A tyrosine on a helix of the target, the sulfurtransferase complex subunit TusB from Candidatus Bathyarchaeota archaeon, sits between acidic side chains and a broad nonpolar surface. A helical minibinder of 67 residues is modelled across this site.

Target sequence: MKYLLIVSRILNGDFSKLILKLINECELKIYLVGDGVYNIKMVRIPFFTACRNDLEMRGVKADGLSSEEFYDRLVWDLMEWCDKVVFI

Starting binder: SDREKRREILREILELYFEGGATPSELREKAEELAEELGLSEDDYEIVLEYIAIIFGNDAVEEFLNQ

Predicted starting complex, target first:
Amino acid sequence: MKYLLIVSRILNGDFSKLILKLINECELKIYLVGDGVYNIKMVRIPFFTACRNDLEMRGVKADGLSSEEFYDRLVWDLMEWCDKVVFI
Amino acid sequence: SDREKRREILREILELYFEGGATPSELREKAEELAEELGLSEDDYEIVLEYIAIIFGNDAVEEFLNQ
């Protein structure tokens, strides 16, 4: 099963457990948008795709895609790749 | 293609939601406008509306996290 996580808020300390559960049971893609980019600093996220504009606006140092590339890939994964999507 | 049209509309909608802070009503109005402009069929437009509804289904997020 292919899961798409779209994370727009800061999660508590159980986020790593959620990711580990999904990685062990499913194929997983994680997109960080808005305040969700703060999760990079607060938890160990093994892999993610982040919006560069959101990273820069919040002073979070990480690799990100331009907004155009970010939303192009997100929509493709939402429509064509995933079996389940979770907005967090 | 109709798939490309759906992707284009959803890209605009998600960007407007996350970066522009649009309300659900504004998102639906924009989706309808784009569907007309791009000539999207009613069946394909209903598919776009289903994705927009997913954006606003936050109860599933809380249930998922509490499992």
């Amino acid at each position: 099963m292919k899961y798409l996580l779209i994370v727009s808020r800061i999660l508590n300390g159980d986020f790593s457990k959620l990711i580990l559960k999904l990685i062990n049971e499913c194929e997983l893609k994680i997109y960080l948008v808005g305040d969700g980019v703060y999760n990079i600093k607060m938890v160990r996220i093994p892999f993610f795709t982040a919006c560069r504009n959101d990273l820069e606006m919040r002073g979070v140092k990480a690799d990100g895609l331009s907004s155009e590339e970010f939303y192009d890939r997100l929509v493709w994964d939402l429509m064509e790749w995933c079996d389940k999507v979770v907005f967090i | 293609s109709d798939r490309e049209k759906r992707r284009e509309i959803l890209r605009e909608i998600l960007e407007l939601y996350f970066e522009g802070g649009a309300t659900p009503s504004e998102l639906r109005e924009k989706a309808e406008e784009l569907a007309e402009e791009l000539g999207l069929s009613e069946d394909d437009y209903e598919i776009v509306l289903e994705y927009i509804a997913i954006i606003f289904g936050n109860d599933a997020v809380e249930e998922f996290l509490n499992q």

Every structure and binding change here is a computer prediction, not a measurement. Each variant edits the running best, initially the starting binder, and only improvements carry forward. Edited residues always belong to the binder.

## Variant 1: Arg11

Arg11, on helix 1, rests against target Tyr71 and forms a salt bridge with Asp72. With phenylalanine in place of Arg11, is predicted binding tightened or loosened?

Result: Loosened greatly, by the look of it. No reliable bound arrangement emerges, probably because an uncharged ring cannot pair with the aspartate.

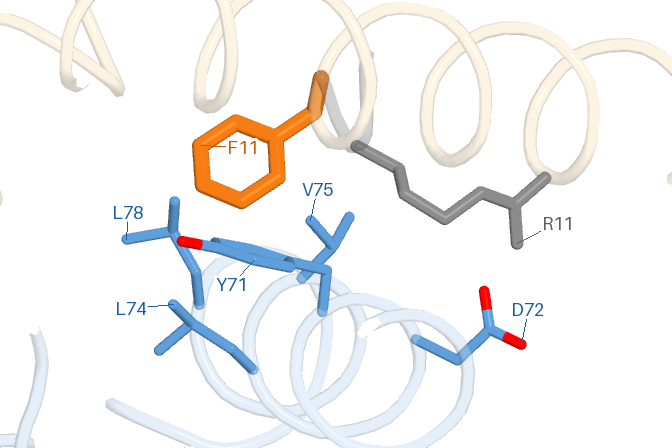
Phenylalanine (orange) in place of Arg11 (gray) is overlaid on the earlier pose, with target residues including Tyr71 and Asp72 in blue. Each close-up shows one of several predicted models, with close polar atoms joined by dashes; the text goes by what most predictions agree on, which may be fewer bonds.

## Variant 2: Glu62

Glu62, on helix 4, grazes target Arg9. Is tyrosine in place of Glu62 a predicted upgrade over the running best?

Result: No, it's a sideways move. The tyrosine finds no lasting partner, suggesting that this position lies outside the working interface.

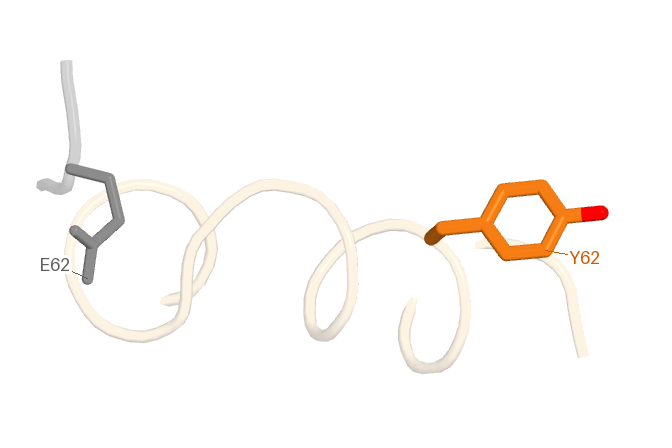
Tyrosine in place of Glu62 is shown with no target residue nearby.

## Variant 3: Leu14 and Glu15

On helix 1, Leu14 touches target Tyr71 and Leu74, and Glu15 meets the same tyrosine. In what direction, if any, would glutamine in place of Leu14 and aspartate in place of Glu15 move predicted binding?

Result: Sharply downward. The binder's placement becomes uncertain. A polar amide may suit the nonpolar patch poorly, though the shorter acid could also contribute.

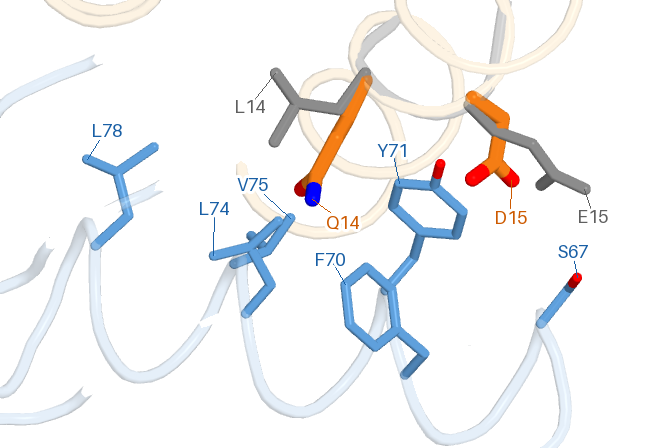
Glutamine and aspartate in place of Leu14 and Glu15 are overlaid near target Tyr71 and Leu74.

## Variant 4: Arg11 and Tyr51

Arg11 contacts target Tyr71 and Asp72, while Tyr51, on helix 3, covers target Leu78 and Met79. With phenylalanine in place of both Arg11 and Tyr51, is modelled binding tightened or loosened?

Result: Much loosened, it appears, with no dependable pose. The Arg11 edit already does comparable harm alone, so the cost of removing the tyrosine's hydroxyl remains unknown.

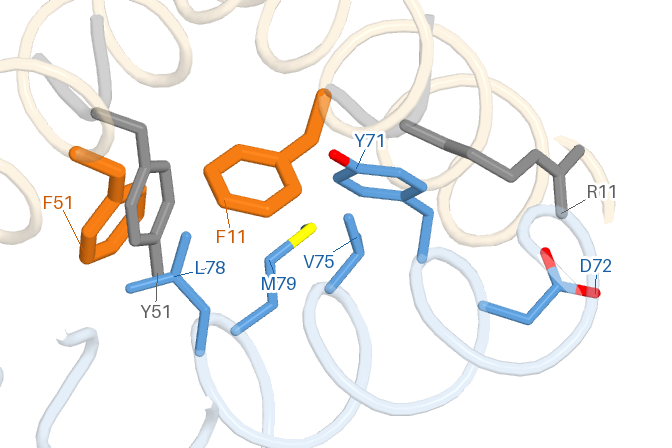
Phenylalanines in place of Arg11 and Tyr51 are overlaid near target Tyr71, Asp72, Leu78 and Met79.

## Variant 5: Leu14

Leu14 nestles against target Tyr71 and Leu74. Is glycine in place of Leu14 an upgrade for computed binding?

Result: No, it's a large downgrade. The binder has no convincing position on the target. Glycine removes the nonpolar side chain and tends to destabilize helices, and either effect could be responsible.

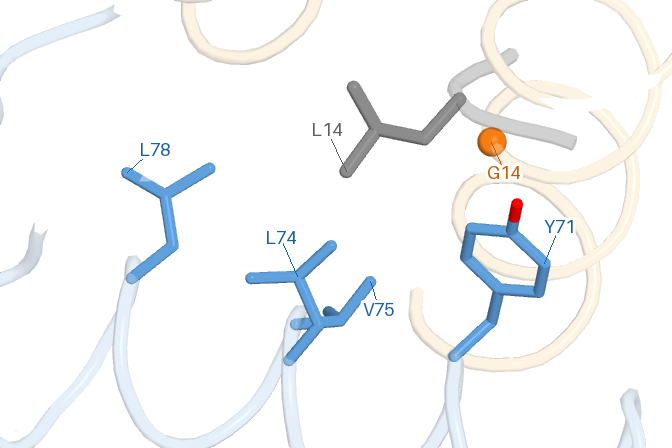
Glycine in place of Leu14 appears with target Tyr71, Leu74, Val75 and Leu78.

## Variant 6: Arg7 and Arg11

Arg7, on helix 1, lies along target Val75, Trp76 and Met79 and pairs with Glu80. Binder Arg11 meets target Tyr71 and Asp72. Which way, if any, would tryptophan in place of Arg7 and leucine in place of Arg11 move predicted binding?

Result: Far downward, leaving no trustworthy pose. Neither replacement can form a salt bridge, which plausibly matters beside these acidic residues.

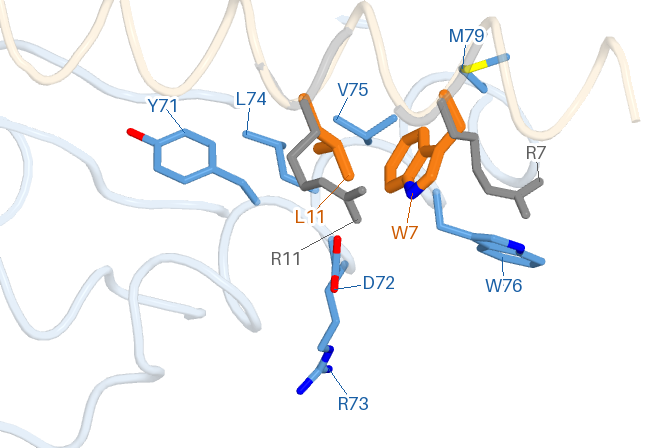
Tryptophan and leucine in place of Arg7 and Arg11 are overlaid near target Asp72, Val75 and Trp76.

## Variant 7: Arg3

Arg3, early in helix 1, forms a salt bridge with target Glu80. With glutamine in place of Arg3, is predicted binding tightened or loosened?

Result: Seemingly neither. Glutamine only brushes Glu80, while binder Tyr51 gains a hydrogen bond to the backbone of target Met79. The bridge may be dispensable because binder Arg7 also reaches that glutamate.

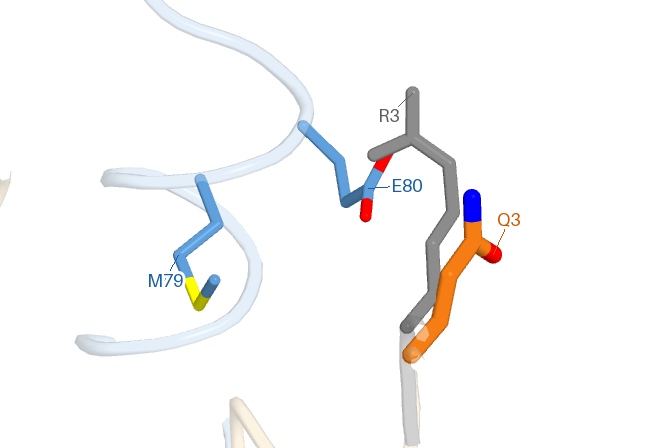
Glutamine in place of Arg3 appears beside target Met79 and Glu80.

## Variant 8: Leu65

Leu65, on helix 4, makes only glancing contact with target Leu18. Is lysine in place of Leu65 an expected upgrade for binding?

Result: No, it's a sideways move. Lysine makes no consistent contact with the target, and its charge can presumably stay in water.

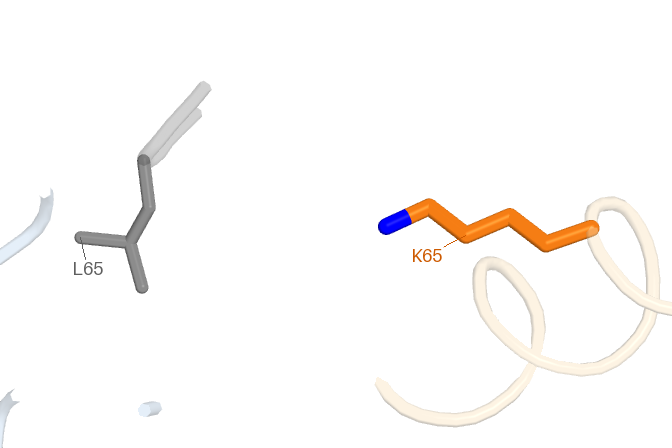
Lysine in place of Leu65 is shown with no target residue close enough to draw.

## Variant 9: Leu10

Leu10, on helix 1, presses against target Val75 and Met79. In what direction, if any, would arginine in place of Leu10 move computed binding?

Result: Steeply downward. The complex can no longer be modelled with confidence. A likely cause is the cost of burying a long, charged side chain against nonpolar partners.

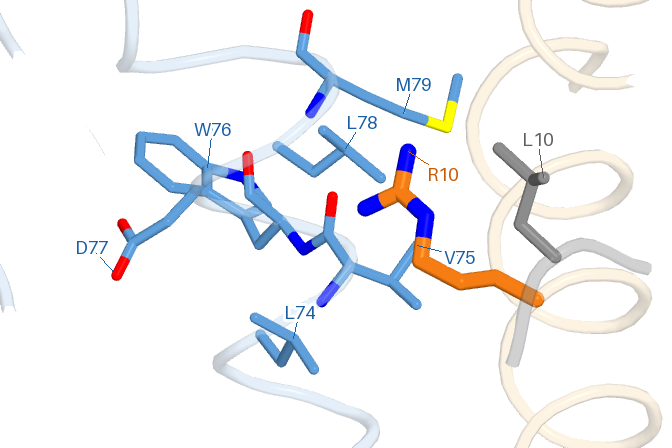
Arginine in place of Leu10 is overlaid near target Val75, Leu78 and Met79.

## Variant 10: Arg7

Arg7 spans target Val75, Trp76 and Met79 and bridges to Glu80. With tryptophan in place of Arg7 as the only edit, is predicted binding tightened or loosened?

Result: Loosened, by the look of it, and the pose is uncertain. The bulky, rigid ring may fit poorly where a slender, flexible, positive side chain lies along the target helix.

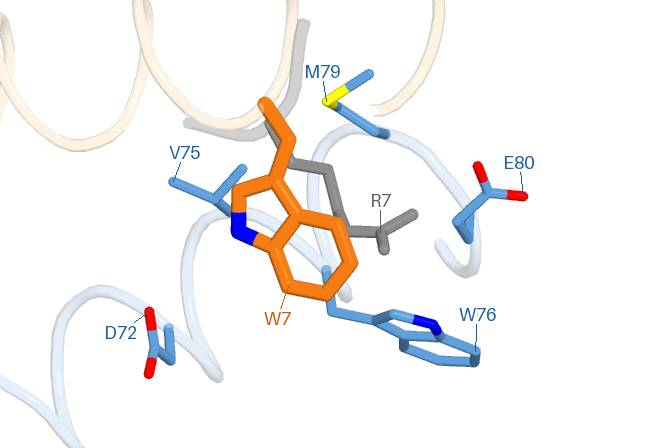
Tryptophan in place of Arg7 appears with target Val75, Trp76, Met79 and Glu80.

## Variant 11: Glu62

Glu62 just reaches target Arg9. Is aspartate in place of Glu62 a predicted upgrade over the running best?

Result: No, it's a sideways move. The shorter acid has no stable target contact. Since tyrosine is also tolerated here, the original contact probably contributes little.

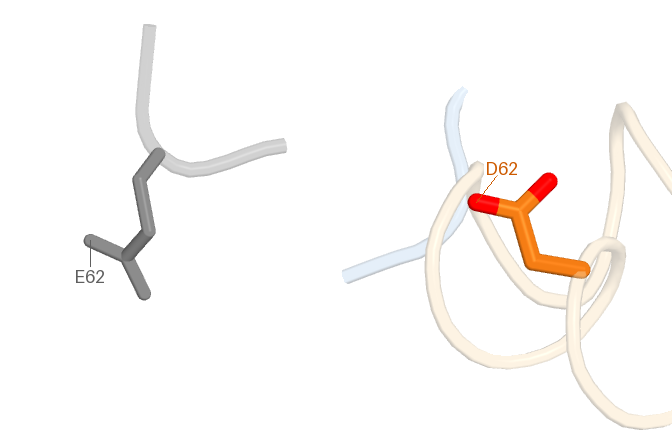
Aspartate in place of Glu62 is shown without any neighboring target residue.

## Variant 12: Phe18

Phe18, on helix 1, sits among target Ile6, Ser8, Val33, Tyr71 and Phe87. In what direction, if any, would leucine in place of Phe18 move predicted binding?

Result: Strongly upward, and this variant becomes the running best. Leucine keeps only target Ile6 and Val33, both on strands. Binder Glu19 switches its hydrogen bond from target Ser67 to Tyr71, and binder Leu10 loses target Val75. The smaller nonpolar side chain may let the helix settle more comfortably, despite touching less.

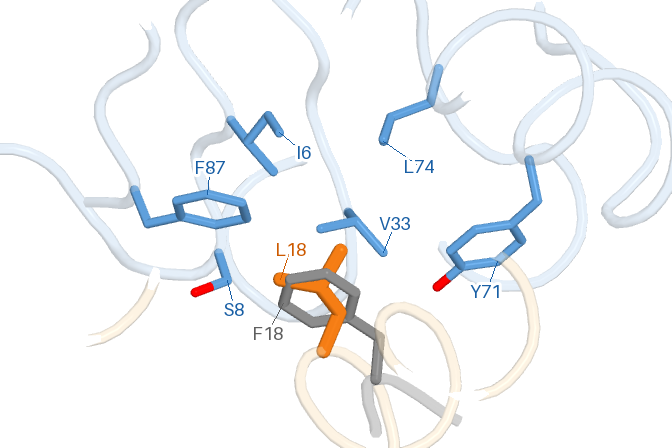
Leucine in place of Phe18 appears among target Ile6, Val33, Tyr71 and Phe87.

## Variant 13: Tyr51

Tyr51 leans on target Leu78 and Met79. With asparagine in place of Tyr51, is modelled binding tightened or loosened?

Result: Loosened severely, it seems. No credible docking remains. Short, polar asparagine probably cannot cover this greasy patch as the ring does.

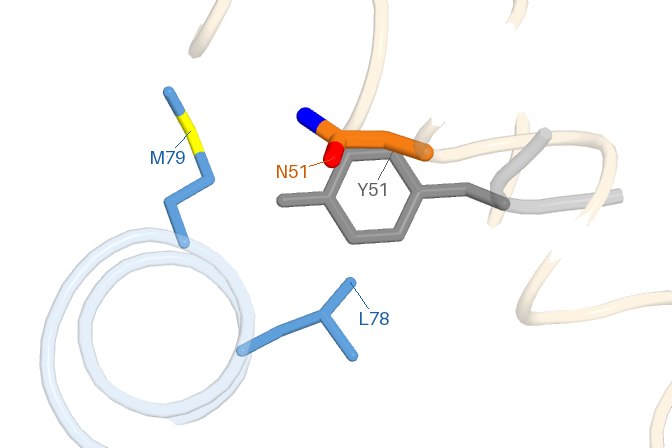
Asparagine in place of Tyr51 appears beside target Leu78 and Met79.

## Variant 14: Ser25 and Ile54

Ser25, on helix 2, has no regular target partner, and Ile54, on helix 3, now skims target Val85 and Phe87. Is alanine in place of Ser25, with aspartate in place of Ile54, a predicted upgrade?

Result: No, it's a large downgrade. Alanine stays clear of the target, and aspartate grazes only Val85. Target Phe87 trades binder Leu14 for binder Leu18, and binder Ile55 gains target Val85. These shifts don't clearly explain the drop, and neither edit is tested alone.

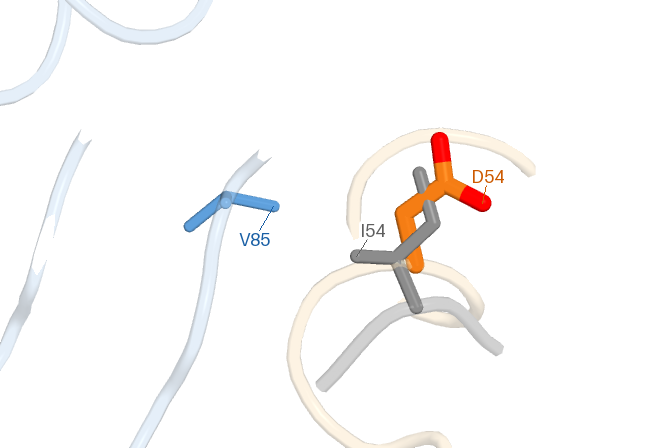
Aspartate in place of Ile54 appears beside target Val85.

## Variant 15: Glu15 and Ile55

Glu15 rests on target Tyr71, and Ile55, on helix 3, on target Phe87. Which way, if any, would isoleucine in place of Glu15 and methionine in place of Ile55 move computed binding?

Result: Upward, and both edits join the running best. Each position keeps its partner. Isoleucine may offer the tyrosine a better nonpolar surface, and flexible methionine may mold to the phenylalanine, but their contributions cannot be separated.

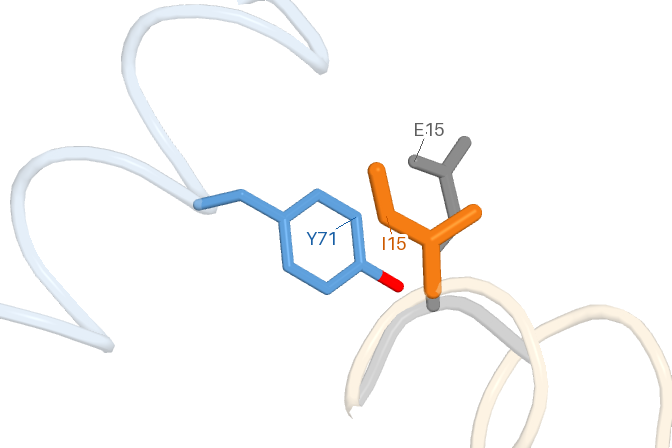
Isoleucine in place of Glu15 appears beside target Tyr71.

## Variant 16: Arg7 and Ile54

Arg7 now touches target Val75 and Met79 and pairs with Glu80, while binder Ile54 meets target Phe87. With lysine in place of Arg7 and aspartate in place of Ile54, is predicted binding tightened or loosened?

Result: Seemingly neither. Lysine keeps the nonpolar contacts without the salt bridge, aspartate brushes target Val85 and Phe87, and binder Gln67 gains target Leu18. Packing may matter more than the bridge at position 7, and aspartate at 54 appears tolerable in this setting.

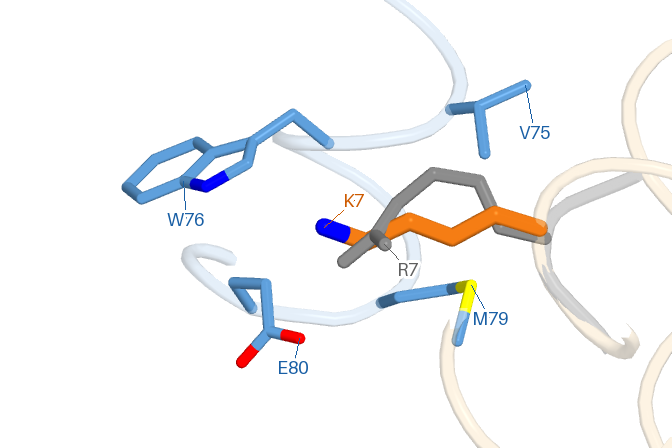
Lysine in place of Arg7 appears with target Val75, Trp76, Met79 and Glu80.

## Variant 17: Tyr51

Tyr51 now lies against target Leu78. Is valine in place of Tyr51 an expected upgrade over the running best?

Result: No, it's a downgrade. Valine still reaches Leu78, and binder Ile54 gains target Val85. Nonpolar character seems to preserve the contact, but the small side chain probably covers less surface than the ring.

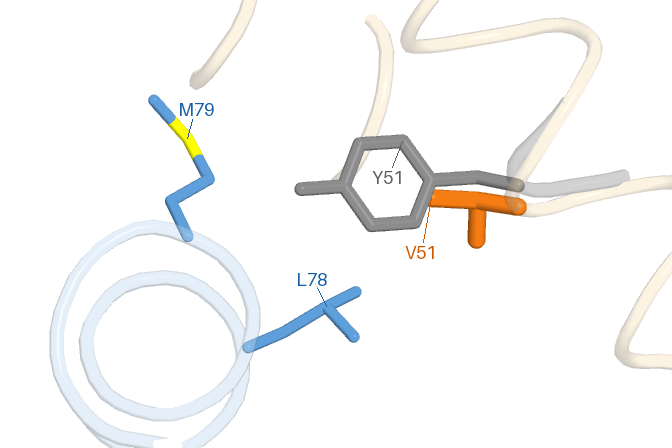
Valine in place of Tyr51 appears beside target Leu78 and Met79.

## Variant 18: Leu14 and Glu19

Leu14 contacts target Tyr71, Leu74 and Phe87. Binder Glu19, also on helix 1, touches and hydrogen-bonds to target Tyr71, near the like charge of target Asp54. In what direction, if any, would lysine in place of Leu14 and isoleucine in place of Glu19 move predicted binding?

Result: Far downward, with no reliable placement. Burying lysine's charge and losing the hydrogen bond could each outweigh any relief from repulsion.

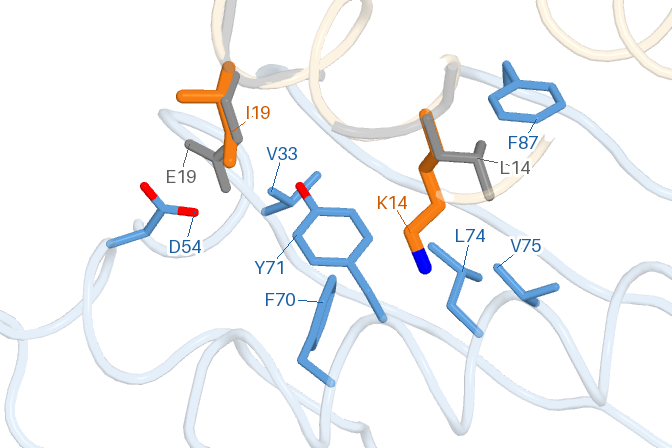
Lysine and isoleucine in place of Leu14 and Glu19 are overlaid near target Asp54, Tyr71, Leu74 and Phe87.

The best design overall is variant 15, predicted to bind far better than the start. It carries isoleucine in place of Glu15, leucine in place of Phe18 and methionine in place of Ile55.

Final binder: SDREKRREILREILILYLEGGATPSELREKAEELAEELGLSEDDYEIVLEYIAIMFGNDAVEEFLNQ

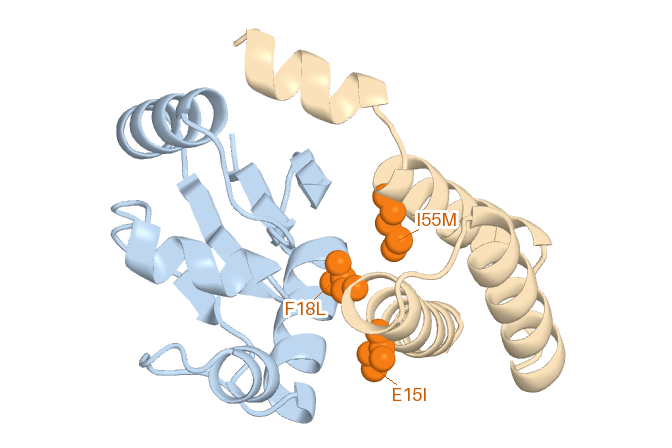
The final complex shows the target in pale blue and the binder in pale orange, with changed side chains as orange spheres.

The predictions favor a nonpolar stripe on binder helix 1: Leu10 against target Met79, Leu14 against target Tyr71, Leu74 and Phe87, and leucine rather than phenylalanine at 18 against target Ile6 and Val33. Alongside it, they favor arginine at 11 for target Asp72 and a long, flexible, positive side chain at 7. On helix 3, tyrosine at 51 suits target Leu78 better than the smaller residues tried. Binder Ile15 and Met55 help as a pair, facing target Tyr71 and Phe87. Binder Phe64 also fills a nonpolar patch around target Phe15 and Leu22, though it goes untested.

Binder positions 3, 62 and 65 tolerate the edits tried, and the evidence at 54 is mixed. The predictions argue against charge at 10, glycine and probably polar residues at 14, a bulky ring at 7, and trading Arg11 for a nonpolar side chain.